Scientist: A tyrosine with glutamates close by sits in the largely helical site on this target, an AAA family ATPase from Gammaproteobacteria.

The target sequence is: MKILYIVRGPFGTGKTEFANTISENVVSCWDYYARYGKNKYDEKLKSHADEYCRESVLNLMQENVDKIVVTNSFSKNSDLDYFYQISKNHGYDVFSLFMDNKDSTKYKRDAPEDVVLKQIINLKNNIAFHQSF

The starting nanobody is: QVQLQESGGGLVQPGGSLRLSCAASGSISDRDSMGWYRQTPGNQRELVATIIFGIRIRYADSLKGRFTISRENAENTVYLQMNSLKPEDTAIYYCKYSEFRGSRRPEEYWGQGTQVTVSS

Modelled complex:
């Protein structure tokens, strides 16, 4: 019943739109850039955007919300460590999902191409199957 | 340090509306949450609505559609628009401000509360 869905993928693959089909309890890291970054990726805001995601998911878990979805690039496996830890602490099962959607015109984000390329490369290098939390 | 000033409570007939406001002053952060809770006699305080980081809005499920929270960042003021009020909405409504500090425990501040009474 208590589930965290982690939706991983490069900017512009429709992660948030997909997440909204799963639950109304969606935490999108891009919402920080939308609110405080003029809807553009800004490396200077990255740590705050990531903190927003962490604190928002933790808040939902403390309220025992059944289905939570968090979206970010999550391009390295280490980006998931915090979420696995808080899920274990609060009794949530975790599912990690990769978004691969090539319709870039519909879901495009205002982010530099080199940032998106780096995300793609990192994701390709970080596909692994985990046996523990 | 944060101070909270609540206003807008009062007596209203069933089906009526009220708008609560809570102005926060002092050391205000963009890494915060503001919200409303309510308490009836003999019960614990319950969530009404909250805004996290000025972005994420959450309502108590039973109040969704009747109550609307909003935040005016220029004045660090949160509002609660309460429509279609019912006698069961009678409670003391408390403003809450929380600052997330990167530690385990956020720093929390509560208003003194404002009474809302719904009766004919």
């Amino acid at each position: 019943m208590k589930i965290l869905y982690i939706v991983r993928g490069p900017f512009g693959t429709g992660k948030t739109e997909f997440a909204n089909t799963i639950s109304e309890n969606v935490v999108s890291c891009w919402d920080y850039y939308a609110r405080y970054g003029k809807n553009k990726y800004d490396e200077k805001l990255k740590s705050h955007a990531d903190e927003y995601c962490r604190e928002s998911v933790l808040n939902l878990m403390q309220e025992n919300v059944d289905k939570i979805v968090v979206t970010n690039s999550f391009s390295k496996n280490s980006d998931l460590d915090y979420f696995y830890q808080i899920s274990k602490n609060h009794g949530y099962d975790v599912f990690s999902l990769f978004m691969d959607n090539k319709d870039s015109t519909k879901y495009k984000r205002d982010a530099p191409e080199d940032v998106v390329l780096k995300q793609i490369i990192n994701l390709k290098n970080n596909i692994a199957f985990h046996q523990s939390f | 340090q944060v101070q909270l000033q609540e206003s807008g409570g009062g007596l209203v007939q069933p089906g009526g509306s009220l708008r609560l406001s809570c102005a926060a002053s002092g050391s205000i952060s963009d890494r915060d949450s503001m919200g409303w809770y309510r308490q009836t006699p003999g019960n614990q305080r319950e969530l009404v609505a909250t805004i996290i980081f000025g972005i994420r809005i959450r309502y108590a499920d039973s109040l969704k559609g009747r109550f609307t929270i909003s935040r005016e960042n220029a004045e660090n003021t949160v509002y609660l628009q309460m429509n279609s009020l019912k006698p069961e909405d009678t409670a003391i409504y408390y403003c809450k401000y929380s600052e997330f500090r990167g530690s385990r425990r956020p720093e929390e501040y509560w208003g003194q509360g404002t009474q809302v009474t719904v009766s004919s």

Numbering runs sequentially along each chain, without an antibody scheme. How do they meet?

Colleague: All structures and effects on binding here are computed predictions, not measurements. That tyrosine is target Y52, and the binder's CDR2 loop rests against it through F53, I55 and R56. Binder R31, R58 and K64 form salt bridges with target E51, E63 and E24, respectively.

Scientist: What happens with G54E in CDR2 and G102N in CDR3?

Colleague: Predicted binding is essentially unchanged, so the start remains the working design. E54 replaces a backbone hydrogen bond to target R35 with a salt bridge, while position 102 has no consistent contact either way. Binder K64 loses its bridge to target E24, which may offset the new one.

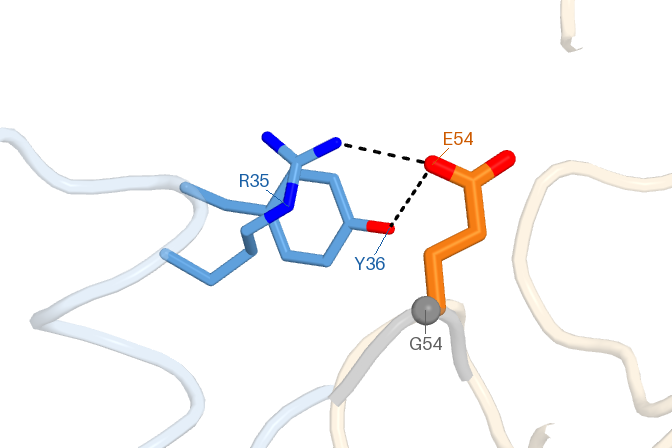
G54E is shown near target R35 and Y36, with the old side chain gray, the new one orange and target residues blue. Each close-up shows one of several predicted models, with close polar atoms joined by dashes; the text follows the consensus of the predictions, so the two can differ.

Scientist: And R31P in CDR1 with I55V in CDR2?

Colleague: A large predicted loss, with no reliable placement of the binder. R31 had paired with target E51, and I55 had nestled among target D31, Y32, R35, Y36 and Y52. Proline removes the charge and valine shortens the hydrophobic side chain, so either could be responsible.

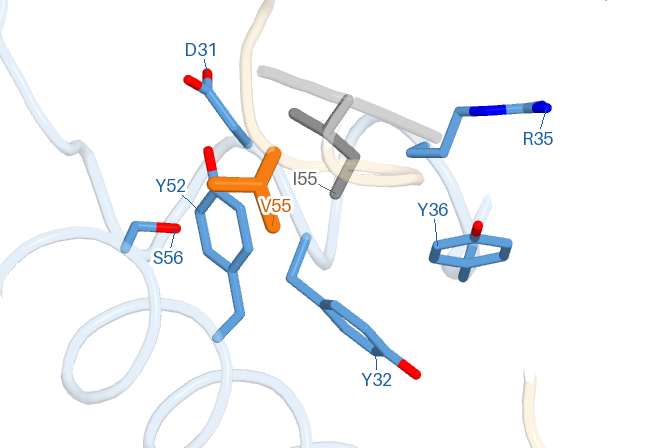
I55V is overlaid on the earlier pose beside target D31, Y32, R35, Y36 and Y52.

Scientist: What about F53R and R56K in CDR2, plus R104Q in CDR3?

Colleague: This variant is expected to be a stronger binder and becomes the working design. F53 lay against target Y32, Y52 and E55. R53 keeps the Y52 contact and forms salt bridges with target E51 and E55, plausibly suiting this acidic patch, though binder R31 and R58 lose their bridges. K56 preserves the hydrogen bond to target V26's backbone, and Q104 reaches target Y82 where arginine had no stable partner. No single swap can take the credit.

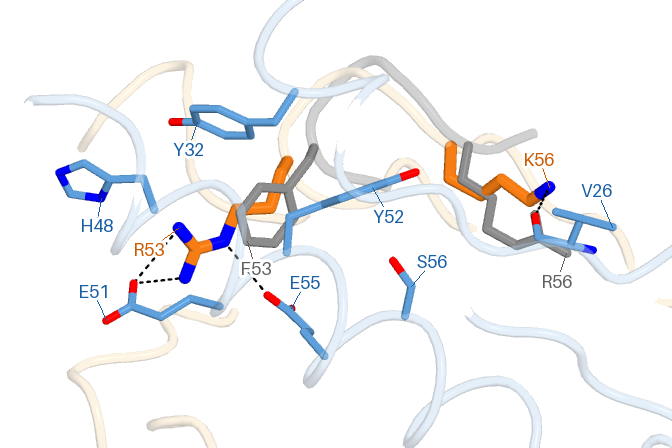
F53R and R56K are shown with target V26, Y32, E51, Y52 and E55.

Scientist: How does I55V fare alongside Q104G?

Colleague: It is expected to be a much weaker binder, and its position on the target is uncertain. Glycine removes the side chain that met target Y82. Both variants containing I55V fare poorly, suggesting that valine underfills the tyrosine-rich patch, but neither isolates it.

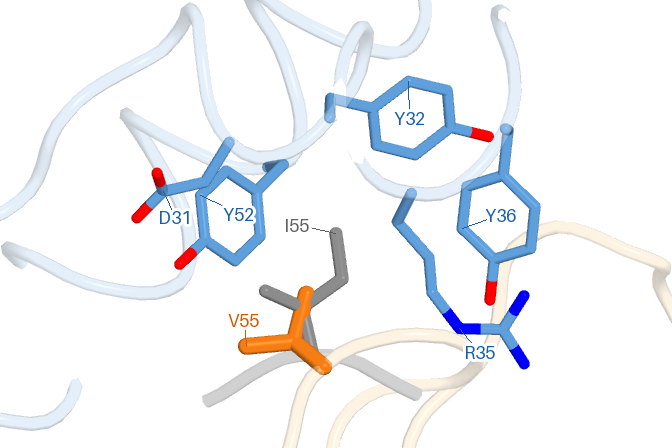
I55V is superimposed on the earlier pose among target D31, Y32, R35, Y36 and Y52.

Scientist: Suppose CDR3 takes R105S and P106I.

Colleague: That brings a predicted gain, and both swaps carry forward. P106 only grazed target L58, whereas I106 lies against L58, N59 and Q62, probably burying more surface. S105 brushes L58, where arginine had no lasting contact. The binder also shifts, and its R31 now bridges to target E51 and E55, so the benefit may have several sources.

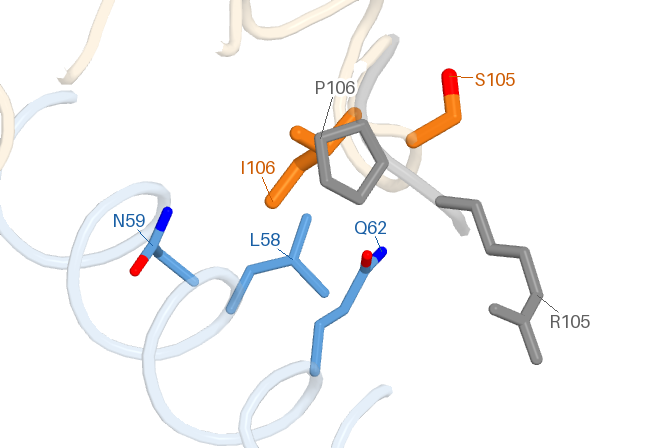
P106I and R105S appear by target L58, N59 and Q62, with the old binder overlaid on the new pose.

Scientist: What does F100P do in that loop?

Colleague: It gives a predicted gain and joins the working design. F100 touched target E55 and N59, while proline keeps only E55. However, binder E108 and the backbone of I106 gain hydrogen bonds to target Q62. Proline restricts backbone motion, so it may hold the loop in a suitable shape.

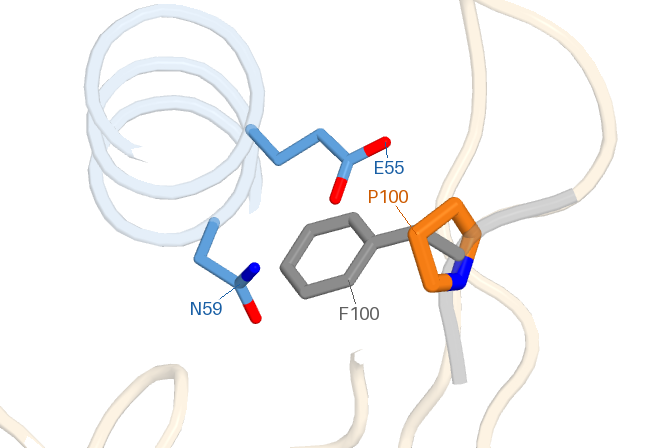
F100P is shown beside target E55 and N59.

Scientist: And R31I with G54S?

Colleague: Predicted binding falls sharply. R31 bridged to target E51 and E55, but isoleucine finds no regular partner. S54 skims target R35, as glycine did, and also Y36. Losing the positive charge is a likely cause, although the swaps aren't separated.

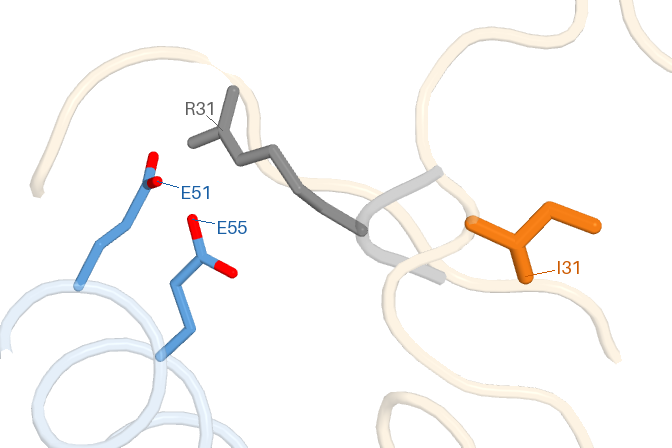
R31I is shown with target E51 and E55.

Scientist: What comes of S98A and I106V, both in CDR3?

Colleague: A much weaker binder is expected. Position 98 only brushes target N59 either way. V106 retains target L58 but loses N59 and Q62, including the backbone hydrogen bond, and binder Q104 loses its bond to target Q85. The contacts cast more suspicion on valine.

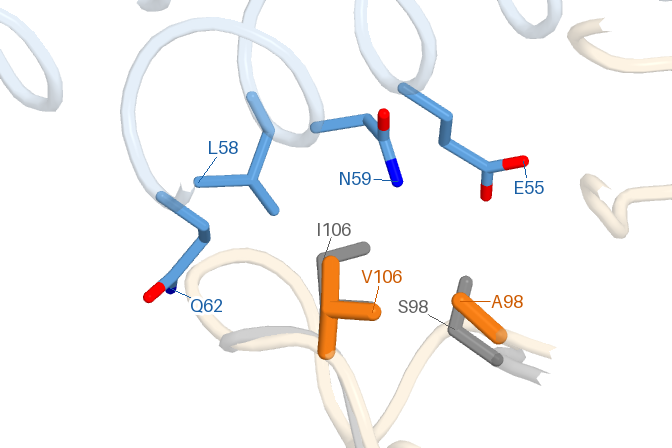
I106V and S98A appear near target E55, L58, N59 and Q62.

Scientist: How about S33R in CDR1?

Colleague: The predicted loss is large. Arginine presses against target N59, which serine scarcely reached, but binder I52 loses target L60, and CDR3 loses hydrogen bonds to target Q85 and Q62. New backbone bonds from CDR2 apparently don't compensate.

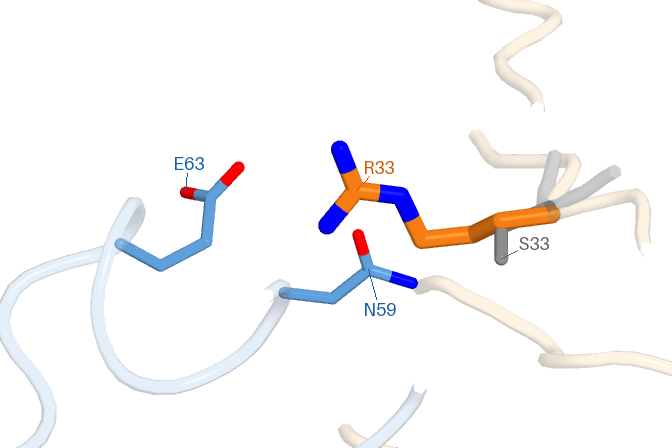
S33R is shown beside target N59 and E63.

Scientist: And I106V alone?

Colleague: That suffices for a large predicted loss. Here valine keeps target L58 and Q62, including the backbone bond, but again loses N59, even as binder S98 gains a hydrogen bond to it. Isoleucine's extra carbon seems important for fitting this helix.

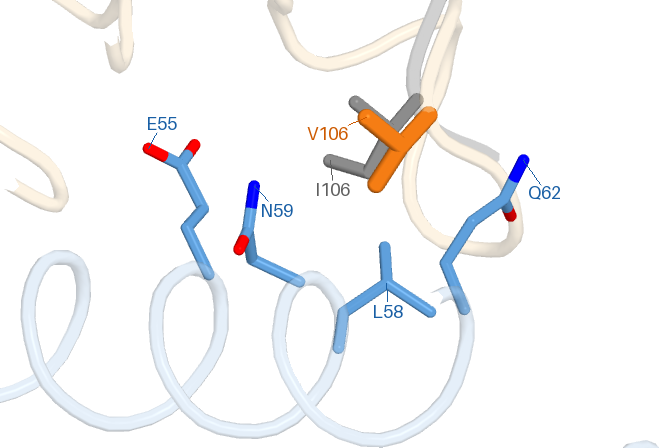
I106V is shown with target E55, L58, N59 and Q62.

Scientist: What if S33W, G54A and S103E come together, one in each CDR?

Colleague: The variant is expected to bind far more weakly. Tryptophan reaches target E55 and N59, A54 gains a backbone bond to target R35, and E103 keeps serine's backbone bond to target Y82. Meanwhile, binder I52 loses target S56, N59 and L60. That lost packing may outweigh the additions, but it can't be pinned on one swap.

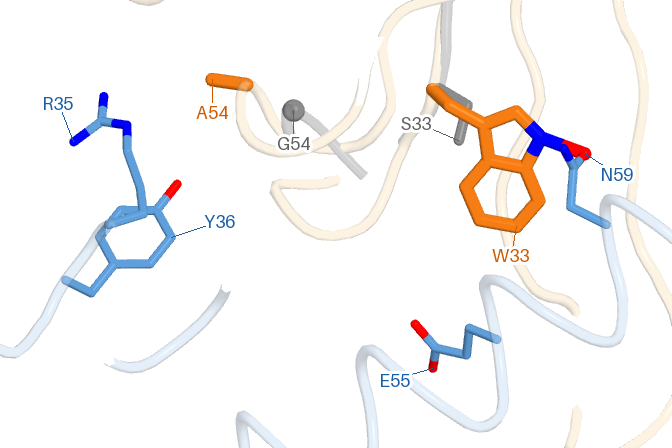
S33W and G54A appear with target R35, Y36, E55 and N59.

Scientist: What does S33A give?

Colleague: A large predicted loss as well. Alanine, like serine, hardly meets target N59. Binder R58 loses target L60 while other contacts appear, so the contacts don't readily explain this. Since both smaller and larger replacements fare poorly, serine's compact, polar side chain may support the local structure.

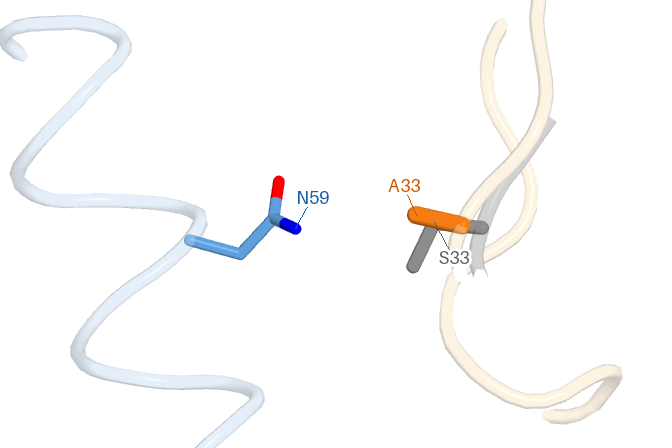
S33A is shown next to target N59.

Scientist: Consider I55R, S98R and S105G.

Colleague: Expected binding drops steeply, and no dependable pose emerges. I55R puts a long, charged side chain where isoleucine fitted among the target's tyrosines and R35, which could repel it. Both serines made only glancing contacts, S98 with target N59 and S105 with L58 and Q62, but their swaps may contribute.

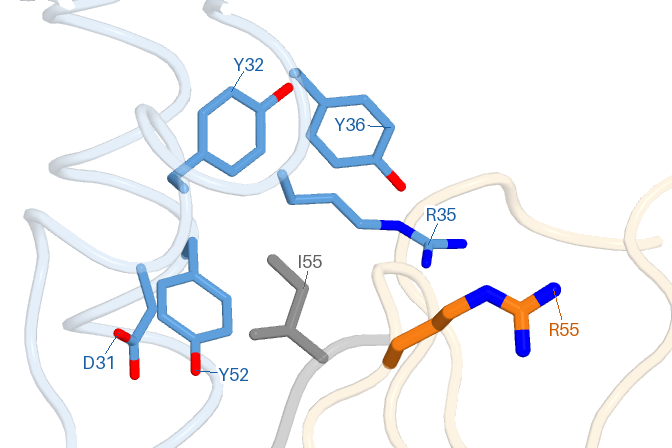
I55R is overlaid on the earlier pose with target D31, Y32, R35, Y36 and Y52.

Scientist: And S33T, S103D and Q104R?

Colleague: Another large predicted loss, without a trustworthy pose to show new contacts. In the working design, S33 sits near target N59, S103's backbone bonds to target Y82, and Q104 hydrogen-bonds to target Q85 and N89. The new charges might disturb those bonds, or position 33 might be responsible.

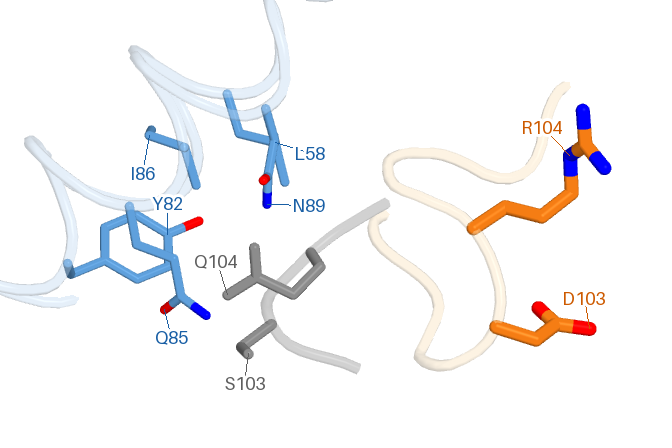
Q104R and S103D are superimposed on the earlier pose near target Y82, Q85, I86 and N89.

Scientist: What about K56S with S98L?

Colleague: This is expected to be a much weaker binder, and it can't be placed with confidence. K56 hydrogen-bonded to the backbone of target E24 and V26, which serine is probably too short to reach. Leucine also adds bulk near target N59, so the cause is unresolved.

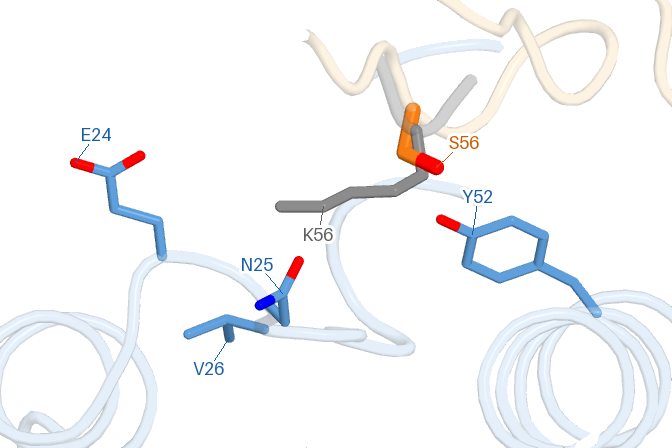
K56S is overlaid on the earlier pose beside target E24, N25, V26 and Y52.

Scientist: Which design comes out best overall?

Colleague: The one carrying F53R, R56K, F100P, R104Q, R105S and P106I. It is expected to be a much stronger binder than the start, with a confidently modelled interface.

Its sequence is: QVQLQESGGGLVQPGGSLRLSCAASGSISDRDSMGWYRQTPGNQRELVATIIRGIKIRYADSLKGRFTISRENAENTVYLQMNSLKPEDTAIYYCKYSEPRGSQSIEEYWGQGTQVTVSS

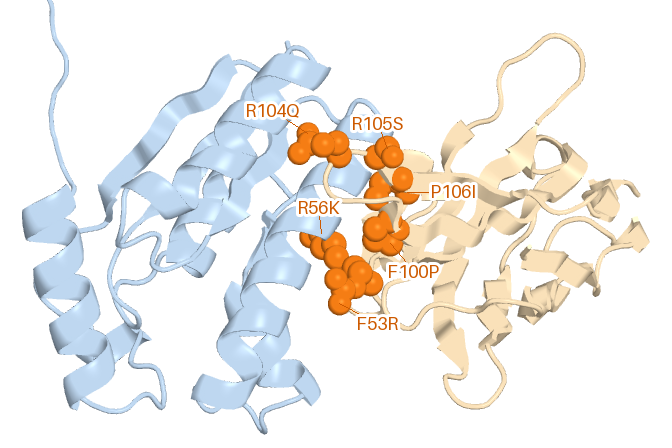
The final complex shows the target in pale blue and the binder in pale orange, with side chains changed from the start as orange spheres.

Scientist: So what does this target want from a binder?

Colleague: The predictions favor arginines at binder positions 31 and 53, facing the acidic patch of target E51 and E55. They favor isoleucine at 55, among target Y32, Y36 and Y52, and at 106, against target L58, N59 and Q62. Binder I52 adds packing, K56 reaches the target backbone, and Q104 offers an amide to target Q85 and N89.

Single swaps support proline at 100, isoleucine at 106 and serine at 33; the rest is inferred from contacts and combined swaps. The predictions argue against shortening either of the isoleucines at 55 and 106, removing the positive side chains at 31 or 56, or replacing S33 merely because it makes so little contact.